# Fitting a minibinder to a transcription elongation factor

How can a small helical protein cover a surface that mixes oily side chains, charges and exposed backbone? The target, a transcription elongation factor from Gammaproteobacteria, presents alanines and leucines among charged residues on its helices, with strands and loops alongside. A binder must fit the nonpolar parts while compensating polar groups for any water it displaces.

Target sequence: MDKSLLHKKIIAALEHLHQGAADAAKRAHESATDEENEAENKYDTLGLEAAYLAHGQSQRVAQCEADLLAFKKLPVIDFTDQLAASPGALITLVDEQGIEQNLFLGPVAGGLKLTFMARELMLITVMAPLGKALCGCRAGDEVEIRVAGQNKHYQIIDLC

Starting binder, 63 residues: QNYKGWTREQFEALYNQKTVRAIELIIQGKKSSSEEEVERALTEIRSLLHEIQILTELMAGLQ

The structures and binding effects described here are computed estimates, and confirming them would take experiments. Each step mutates the binder and is compared with the best design so far. Target residues are always labelled as such.

## Step 1: E to Q at position 9, Y to K at position 15

What happens when the first helix loses an acid and gains a lysine?

Result: The pair is expected to reduce affinity sharply. E9 originally lies against target L112 and K113, while Y15 hydrogen-bonds to target Q57 and rests on target R60. The variant cannot be placed reliably, and neither mutation can yet be singled out.

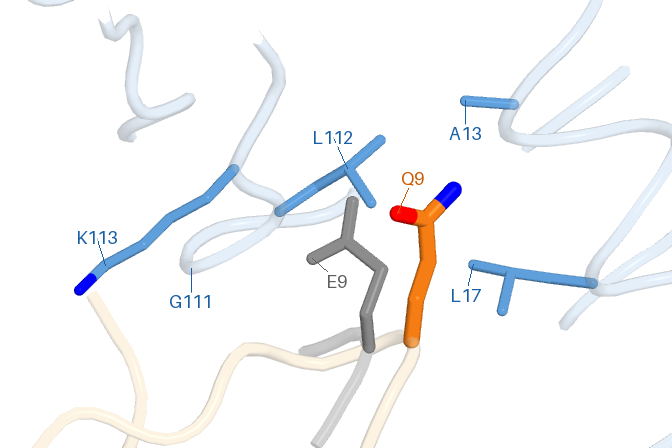
E to Q at position 9 near target L17, L112 and K113, with the old side chain gray, the new one orange and the target blue. Each close-up shows one of several predicted models, with close polar atoms joined by dashes; the discussion ignores those that don't recur across predictions.

## Step 2: I to K at position 23, S to E at position 33

Can a helix and a loop each take a new charge?

Result: This is expected to be a much weaker binder, with no dependable bound structure. I23 meets target R27 and A28, whereas S33 only grazes target Y43. Lysine might be repelled by the arginine, although its effect is not isolated.

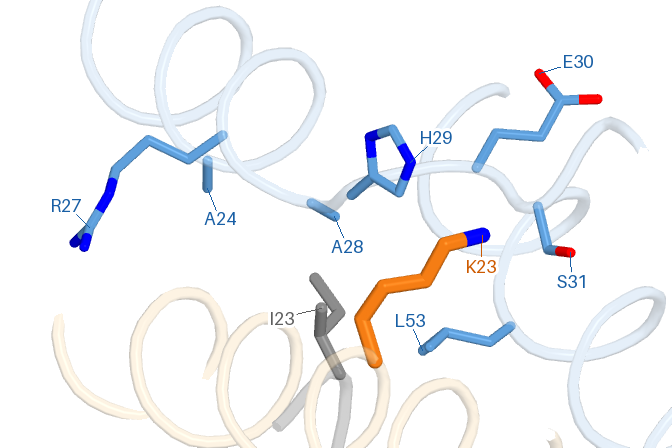
I to K at position 23, with target R27, A28 and S31.

## Step 3: L to S at position 62

Does a small hydroxyl side chain suit the binder's tail?

Result: Serine is expected to reduce affinity. Where leucine brushes target G110, serine hydrogen-bonds to its backbone. However, R8 loses its own bond to that glycine, and Q63 loses its backbone pairing with target T125. The new bond may cost more than it supplies.

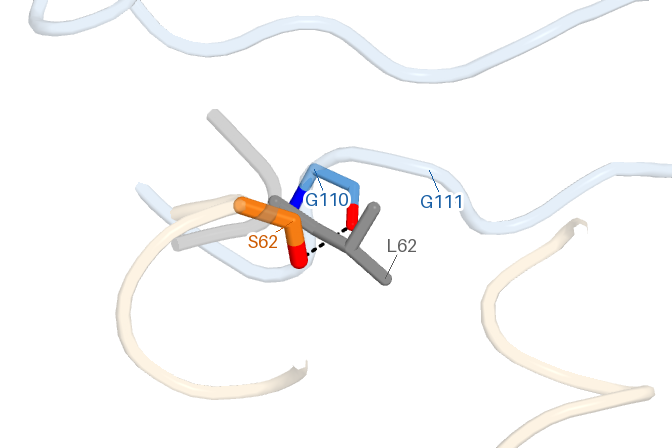
L to S at position 62, with target G110 and G111.

## Step 4: S to I at position 33

What does a nonpolar residue do between the helices?

Result: Affinity is expected to stay about the same. Serine's glancing contact with target Y43 disappears, and V38 also leaves that ring, suggesting that these contacts matter little. The mutation is not kept.

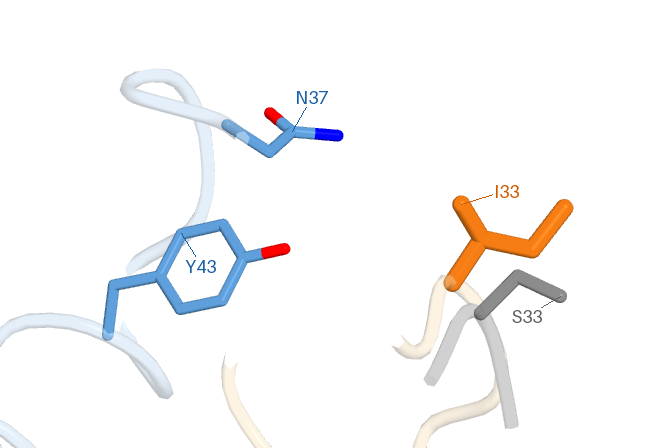
S to I at position 33, with target N37 and Y43.

## Step 5: R to Y at position 8, I to D at position 23, L to Y at position 49

How do two aromatic rings and an acid fare together?

Result: They are expected to reduce affinity greatly. Originally, R8 bonds to the backbone of target G110 and G111, I23 meets target A28, and L49 nestles against target E49, Y52 and L53. Three separate patches change at once, and the new arrangement is too uncertain to assign blame.

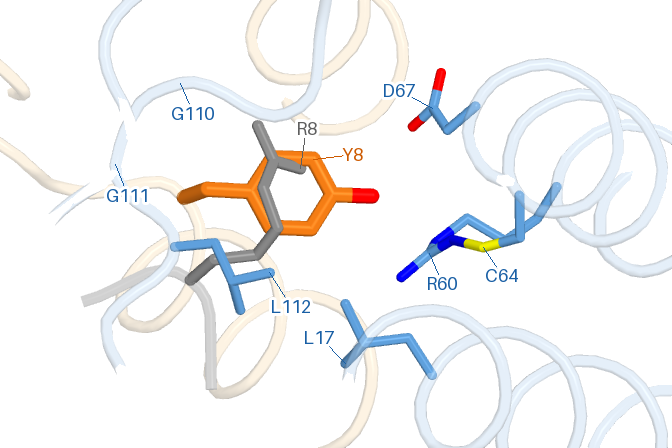
R to Y at position 8, with target L17, R60, G110 and G111.

## Step 6: I to H at position 23, I to R at position 45, Q to W at position 63

What if two isoleucines turn polar and the last residue grows?

Result: A far weaker binder is expected. The isoleucines cover target R27, A28 and E49, while Q63 holds target T125 through its backbone. Added bulk or polarity could disturb these fits, but no trustworthy geometry emerges to show how.

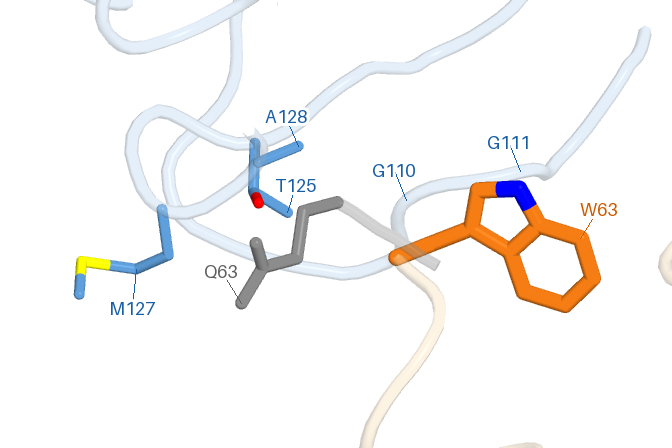
Q to W at position 63, with target T125, M127 and A128.

## Step 7: R to P at position 8, I to M at position 26, L to A at position 62

Does proline suit the start of the first helix, alongside two nonpolar swaps?

Result: The combination is expected to reduce affinity, and its placement is uncertain. Proline cannot reproduce arginine's side-chain bond to target G110. The other mutations may also matter, since I26 rests on target A50 and L62 skims target G110.

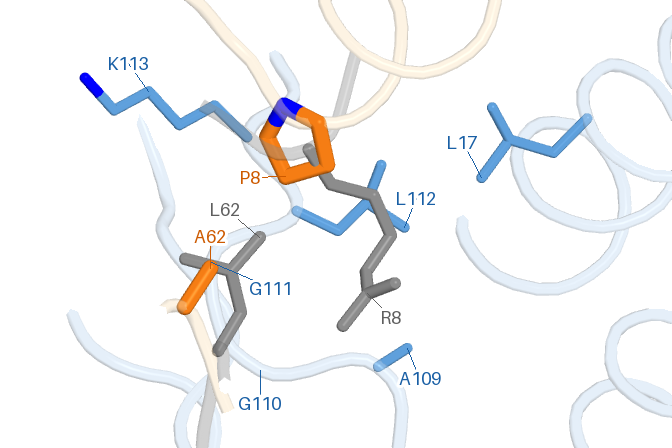
R to P at position 8 and L to A at position 62, with target A109, G110 and G111.

## Step 8: R to L at position 8, M to K at position 59

Can leucine stand in for arginine while the second helix gains a charge?

Result: Essentially unchanged affinity is expected, and neither mutation is kept. L8 retains the backbone bond to target G111 and touches target L17 and L112, perhaps offsetting the loss of arginine's side-chain bond. Position 59 makes no lasting target contact either way.

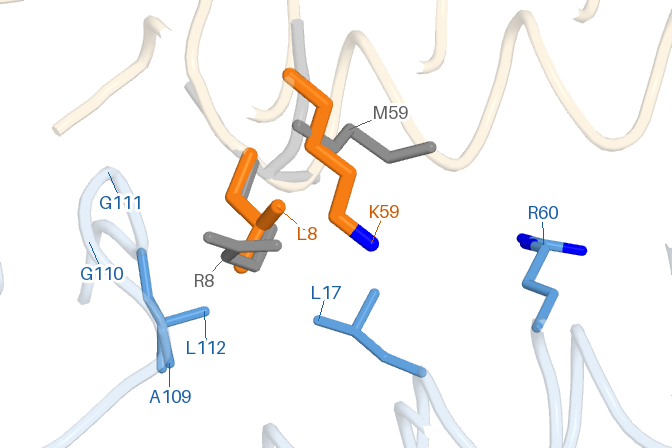
R to L at position 8 and M to K at position 59, with target L17, G111 and L112.

## Step 9: A to L at position 22

What comes of enlarging an alanine in the first helix?

Result: This single mutation is expected to reduce affinity severely. A22 only just reaches target L53, and the leucine variant has no reliable placement. Crowding, against the target or within the binder, is plausible: light contact need not mean spare room.

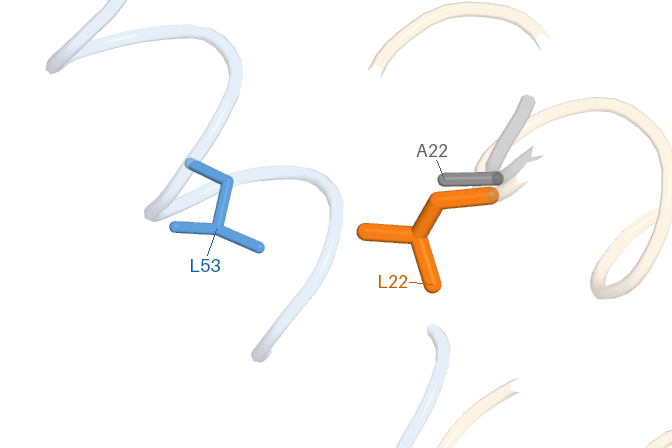
A to L at position 22, with target L53.

## Step 10: R to D at position 8, V to F at position 38

How does a charge reversal combine with a larger nonpolar residue?

Result: The variant is expected to be a weaker binder. F38 keeps valine's partners, target Y43 and L46, but D8 lets go of target A109, G110 and G111. The binder shifts, and T19 loses its bond to target Q57. Position 8 looks the likelier cause, though this is not isolated.

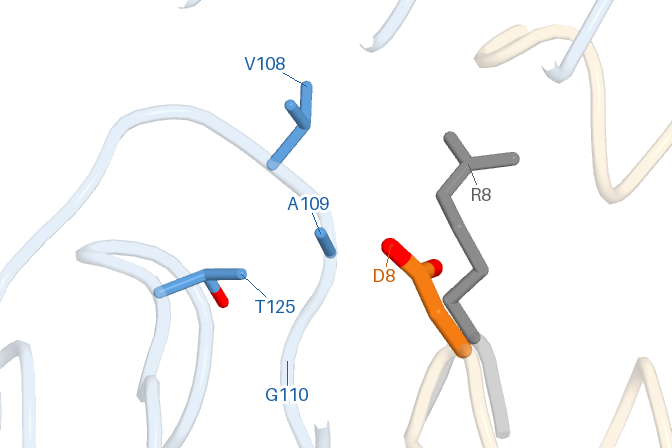
R to D at position 8, with target A109, G110 and T125 and the old binder laid onto the new pose.

## Step 11: E to M at position 9

Would a flexible nonpolar side chain serve in place of this acid?

Result: Methionine is expected to reduce affinity. Its contacts are uncertain, but it is poorly equipped to replace glutamate's hydrogen bond to the backbone of target K113, which may explain the loss.

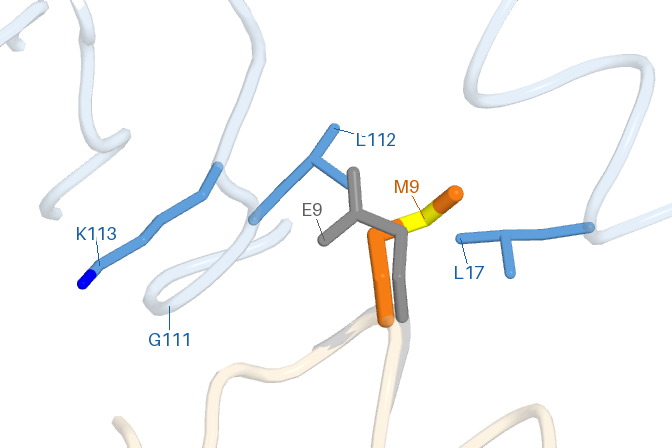
E to M at position 9, with target L17, L112 and K113.

## Step 12: T to E at position 7, I to Q at position 26, K to L at position 30

What if polarity is rearranged at both ends of the first helix?

Result: Expected affinity falls steeply, and the binder's position becomes unclear. Beforehand, T7 touches target K113, I26 covers target A50, and K30 bonds to the backbone of target S31. Leucine cannot donate that bond and glutamine is less suited to a nonpolar partner, so several losses may add up.

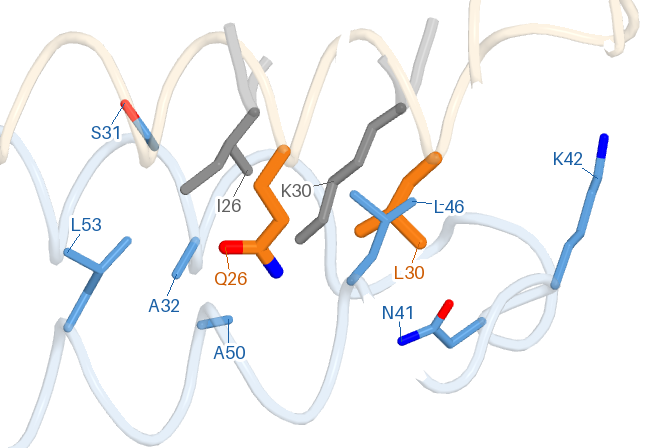
K to L at position 30 and I to Q at position 26, with target S31, L46 and A50.

## Step 13: E to Q at position 9

What does exchanging this acid for its amide do alone?

Result: Glutamine is expected to enhance affinity greatly, and this becomes the best design so far. Q9 keeps the contact with target L112 and the bond to the backbone of target K113, and now reaches target L17. N16 also engages target G20 and A24, although Y15 loses its bond to target Q57.

A neutral amide probably sits beside leucines more easily than a carboxylate, while keeping the hydrogen bonding that methionine lacks. Since step 1 differs only by lysine at position 15, that lysine is implicated in the earlier loss, possibly through repulsion from target R60.

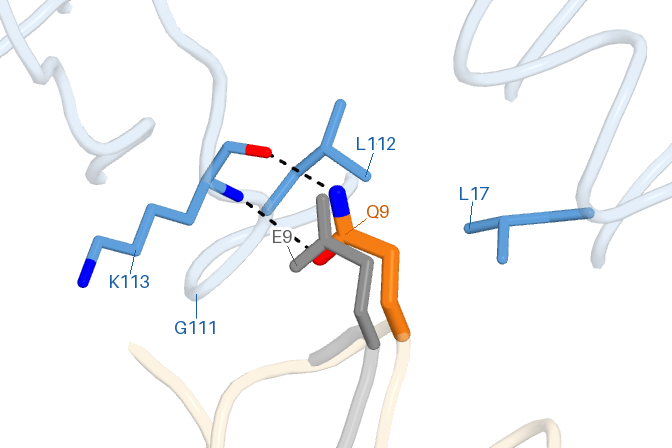
E to Q at position 9, with target L17, G111, L112 and K113.

## Step 14: Q to T at position 9, N to Y at position 16, I to V at position 27

With Q9 as the baseline, how do two shorter side chains and a ring compare?

Result: Together they are expected to reduce affinity. T9 still bonds to target K113 but no longer reaches target L17 or L112. Y16 lacks asparagine's bonds to target G20 and Q57, and V27 draws back from target S31. Any of these could contribute.

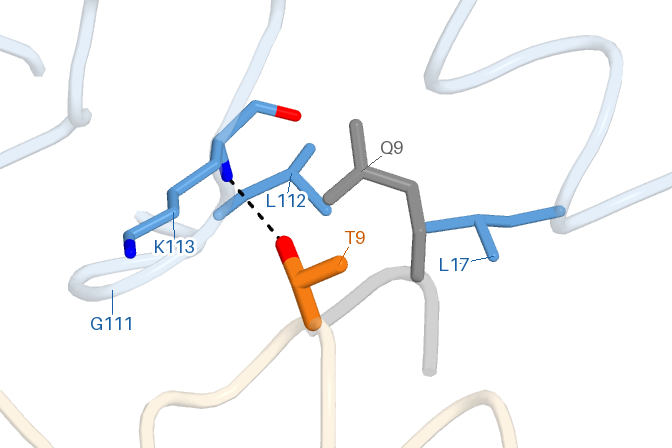
Q to T at position 9, with target L17, L112 and K113.

## Step 15: L to T at position 62

Does the tail accept a branched polar residue?

Result: Threonine is expected to give a weaker binder. Both residues merely skim target G110, while R8 trades target A109 for target L112. These contacts do not explain the loss, though it echoes the serine outcome.

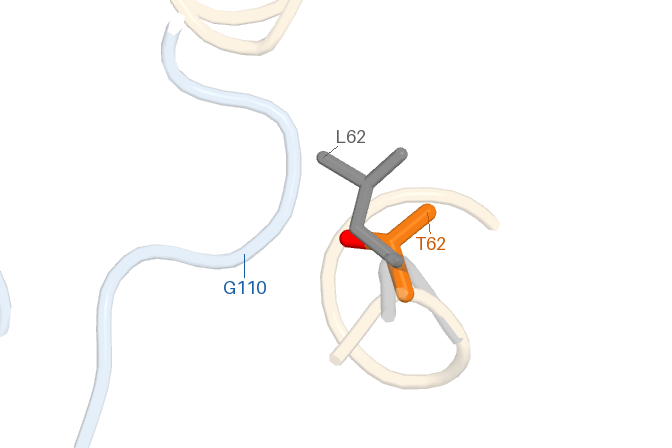
L to T at position 62, with target G110.

## Step 16: I to A at position 23, Q to D at position 53

What follows from trimming one helix's side chain and adding an acid to the other?

Result: The pair is expected to enhance affinity, and both mutations join Q9. Position 23 moves its contact from target A28 to target R27, while D53 turns a faint touch on target Y52 into packing and a hydrogen bond. T19 and I26 gain contacts with target A24 and S31, respectively. Alanine may let the helix settle, but the credit cannot be divided.

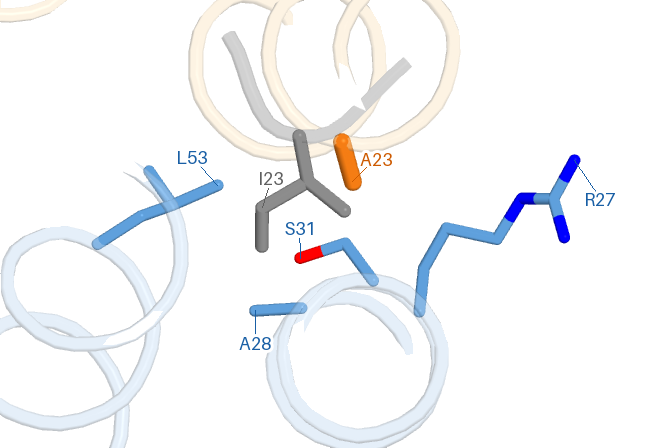
I to A at position 23, with target R27, A28 and S31.

## Step 17: T to S at position 7, Y to I at position 15, N to D at position 16

How does the binder respond to less bulk and another acid?

Result: It is expected to be a stronger binder, and all three mutations are kept. S7 still touches target K113, and I15 retains target R60 while giving up tyrosine's contacts with target G56 and Q57. D16 exchanges asparagine's hydrogen bonds for a salt bridge to target R60, and R8 no longer sits close to that like charge. Better charge pairing is a reasonable explanation, although no mutation is tested alone.

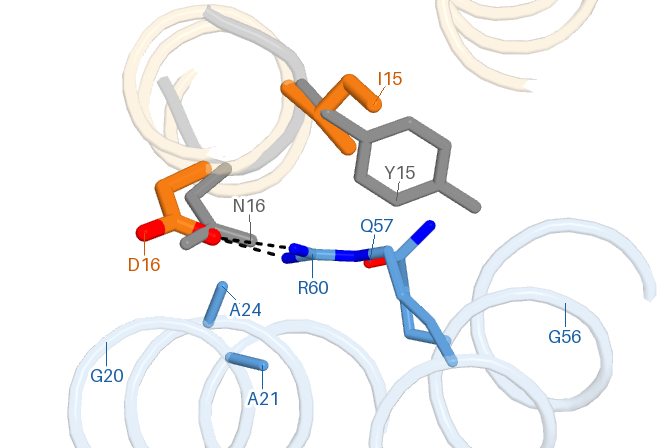
N to D at position 16 and Y to I at position 15, with target G20, A24, Q57 and R60.

## What this target wants from a binder

The best design overall comes from step 17 and is expected to be a much stronger binder than the start. It carries S7, Q9, I15, D16, A23 and D53.

Final sequence: QNYKGWSRQQFEALIDQKTVRAAELIIQGKKSSSEEEVERALTEIRSLLHEIDILTELMAGLQ

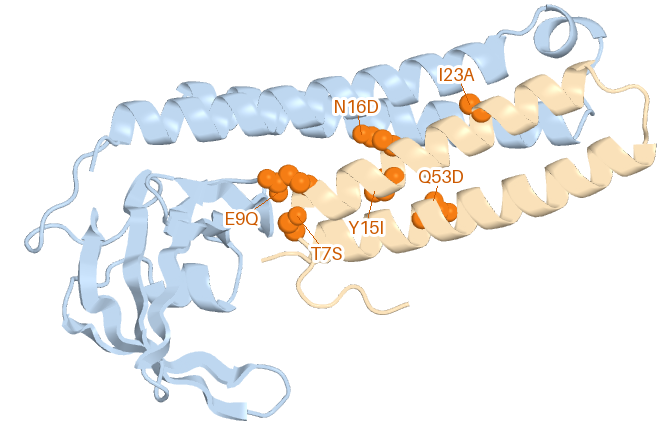
The final complex, with the target pale blue, the binder pale orange and side chains that differ from the start as orange spheres.

At the target's strands and loops, the predictions favor backbone hydrogen bonds supported by packing. Glutamine at position 9 is the clearest case: neutral, able to bond to target K113 and long enough to reach target L17. Position 8 accepts arginine or leucine, both pairing with the backbone of target G111, while the backbone of Q63 holds target T125.

Along the target's helices, they favor complementary charges around nonpolar contacts. E12 and D16 face target R60, E24 faces target R27, and R46 faces target E49. I26, V38, L42, I45 and L49 cover the target's stretch from T45 to L53, while T19 and D53 bond to target Q57 and Y52. Alanine suits positions 22 and 23, though A23 is tested only alongside D53.

The predictions disfavor leucine at position 22, methionine at position 9, lysine at position 15 and small hydroxyl residues at position 62. Charged or polar residues at position 23, and proline or aspartate at position 8, also look risky, but that evidence comes only from combined mutations.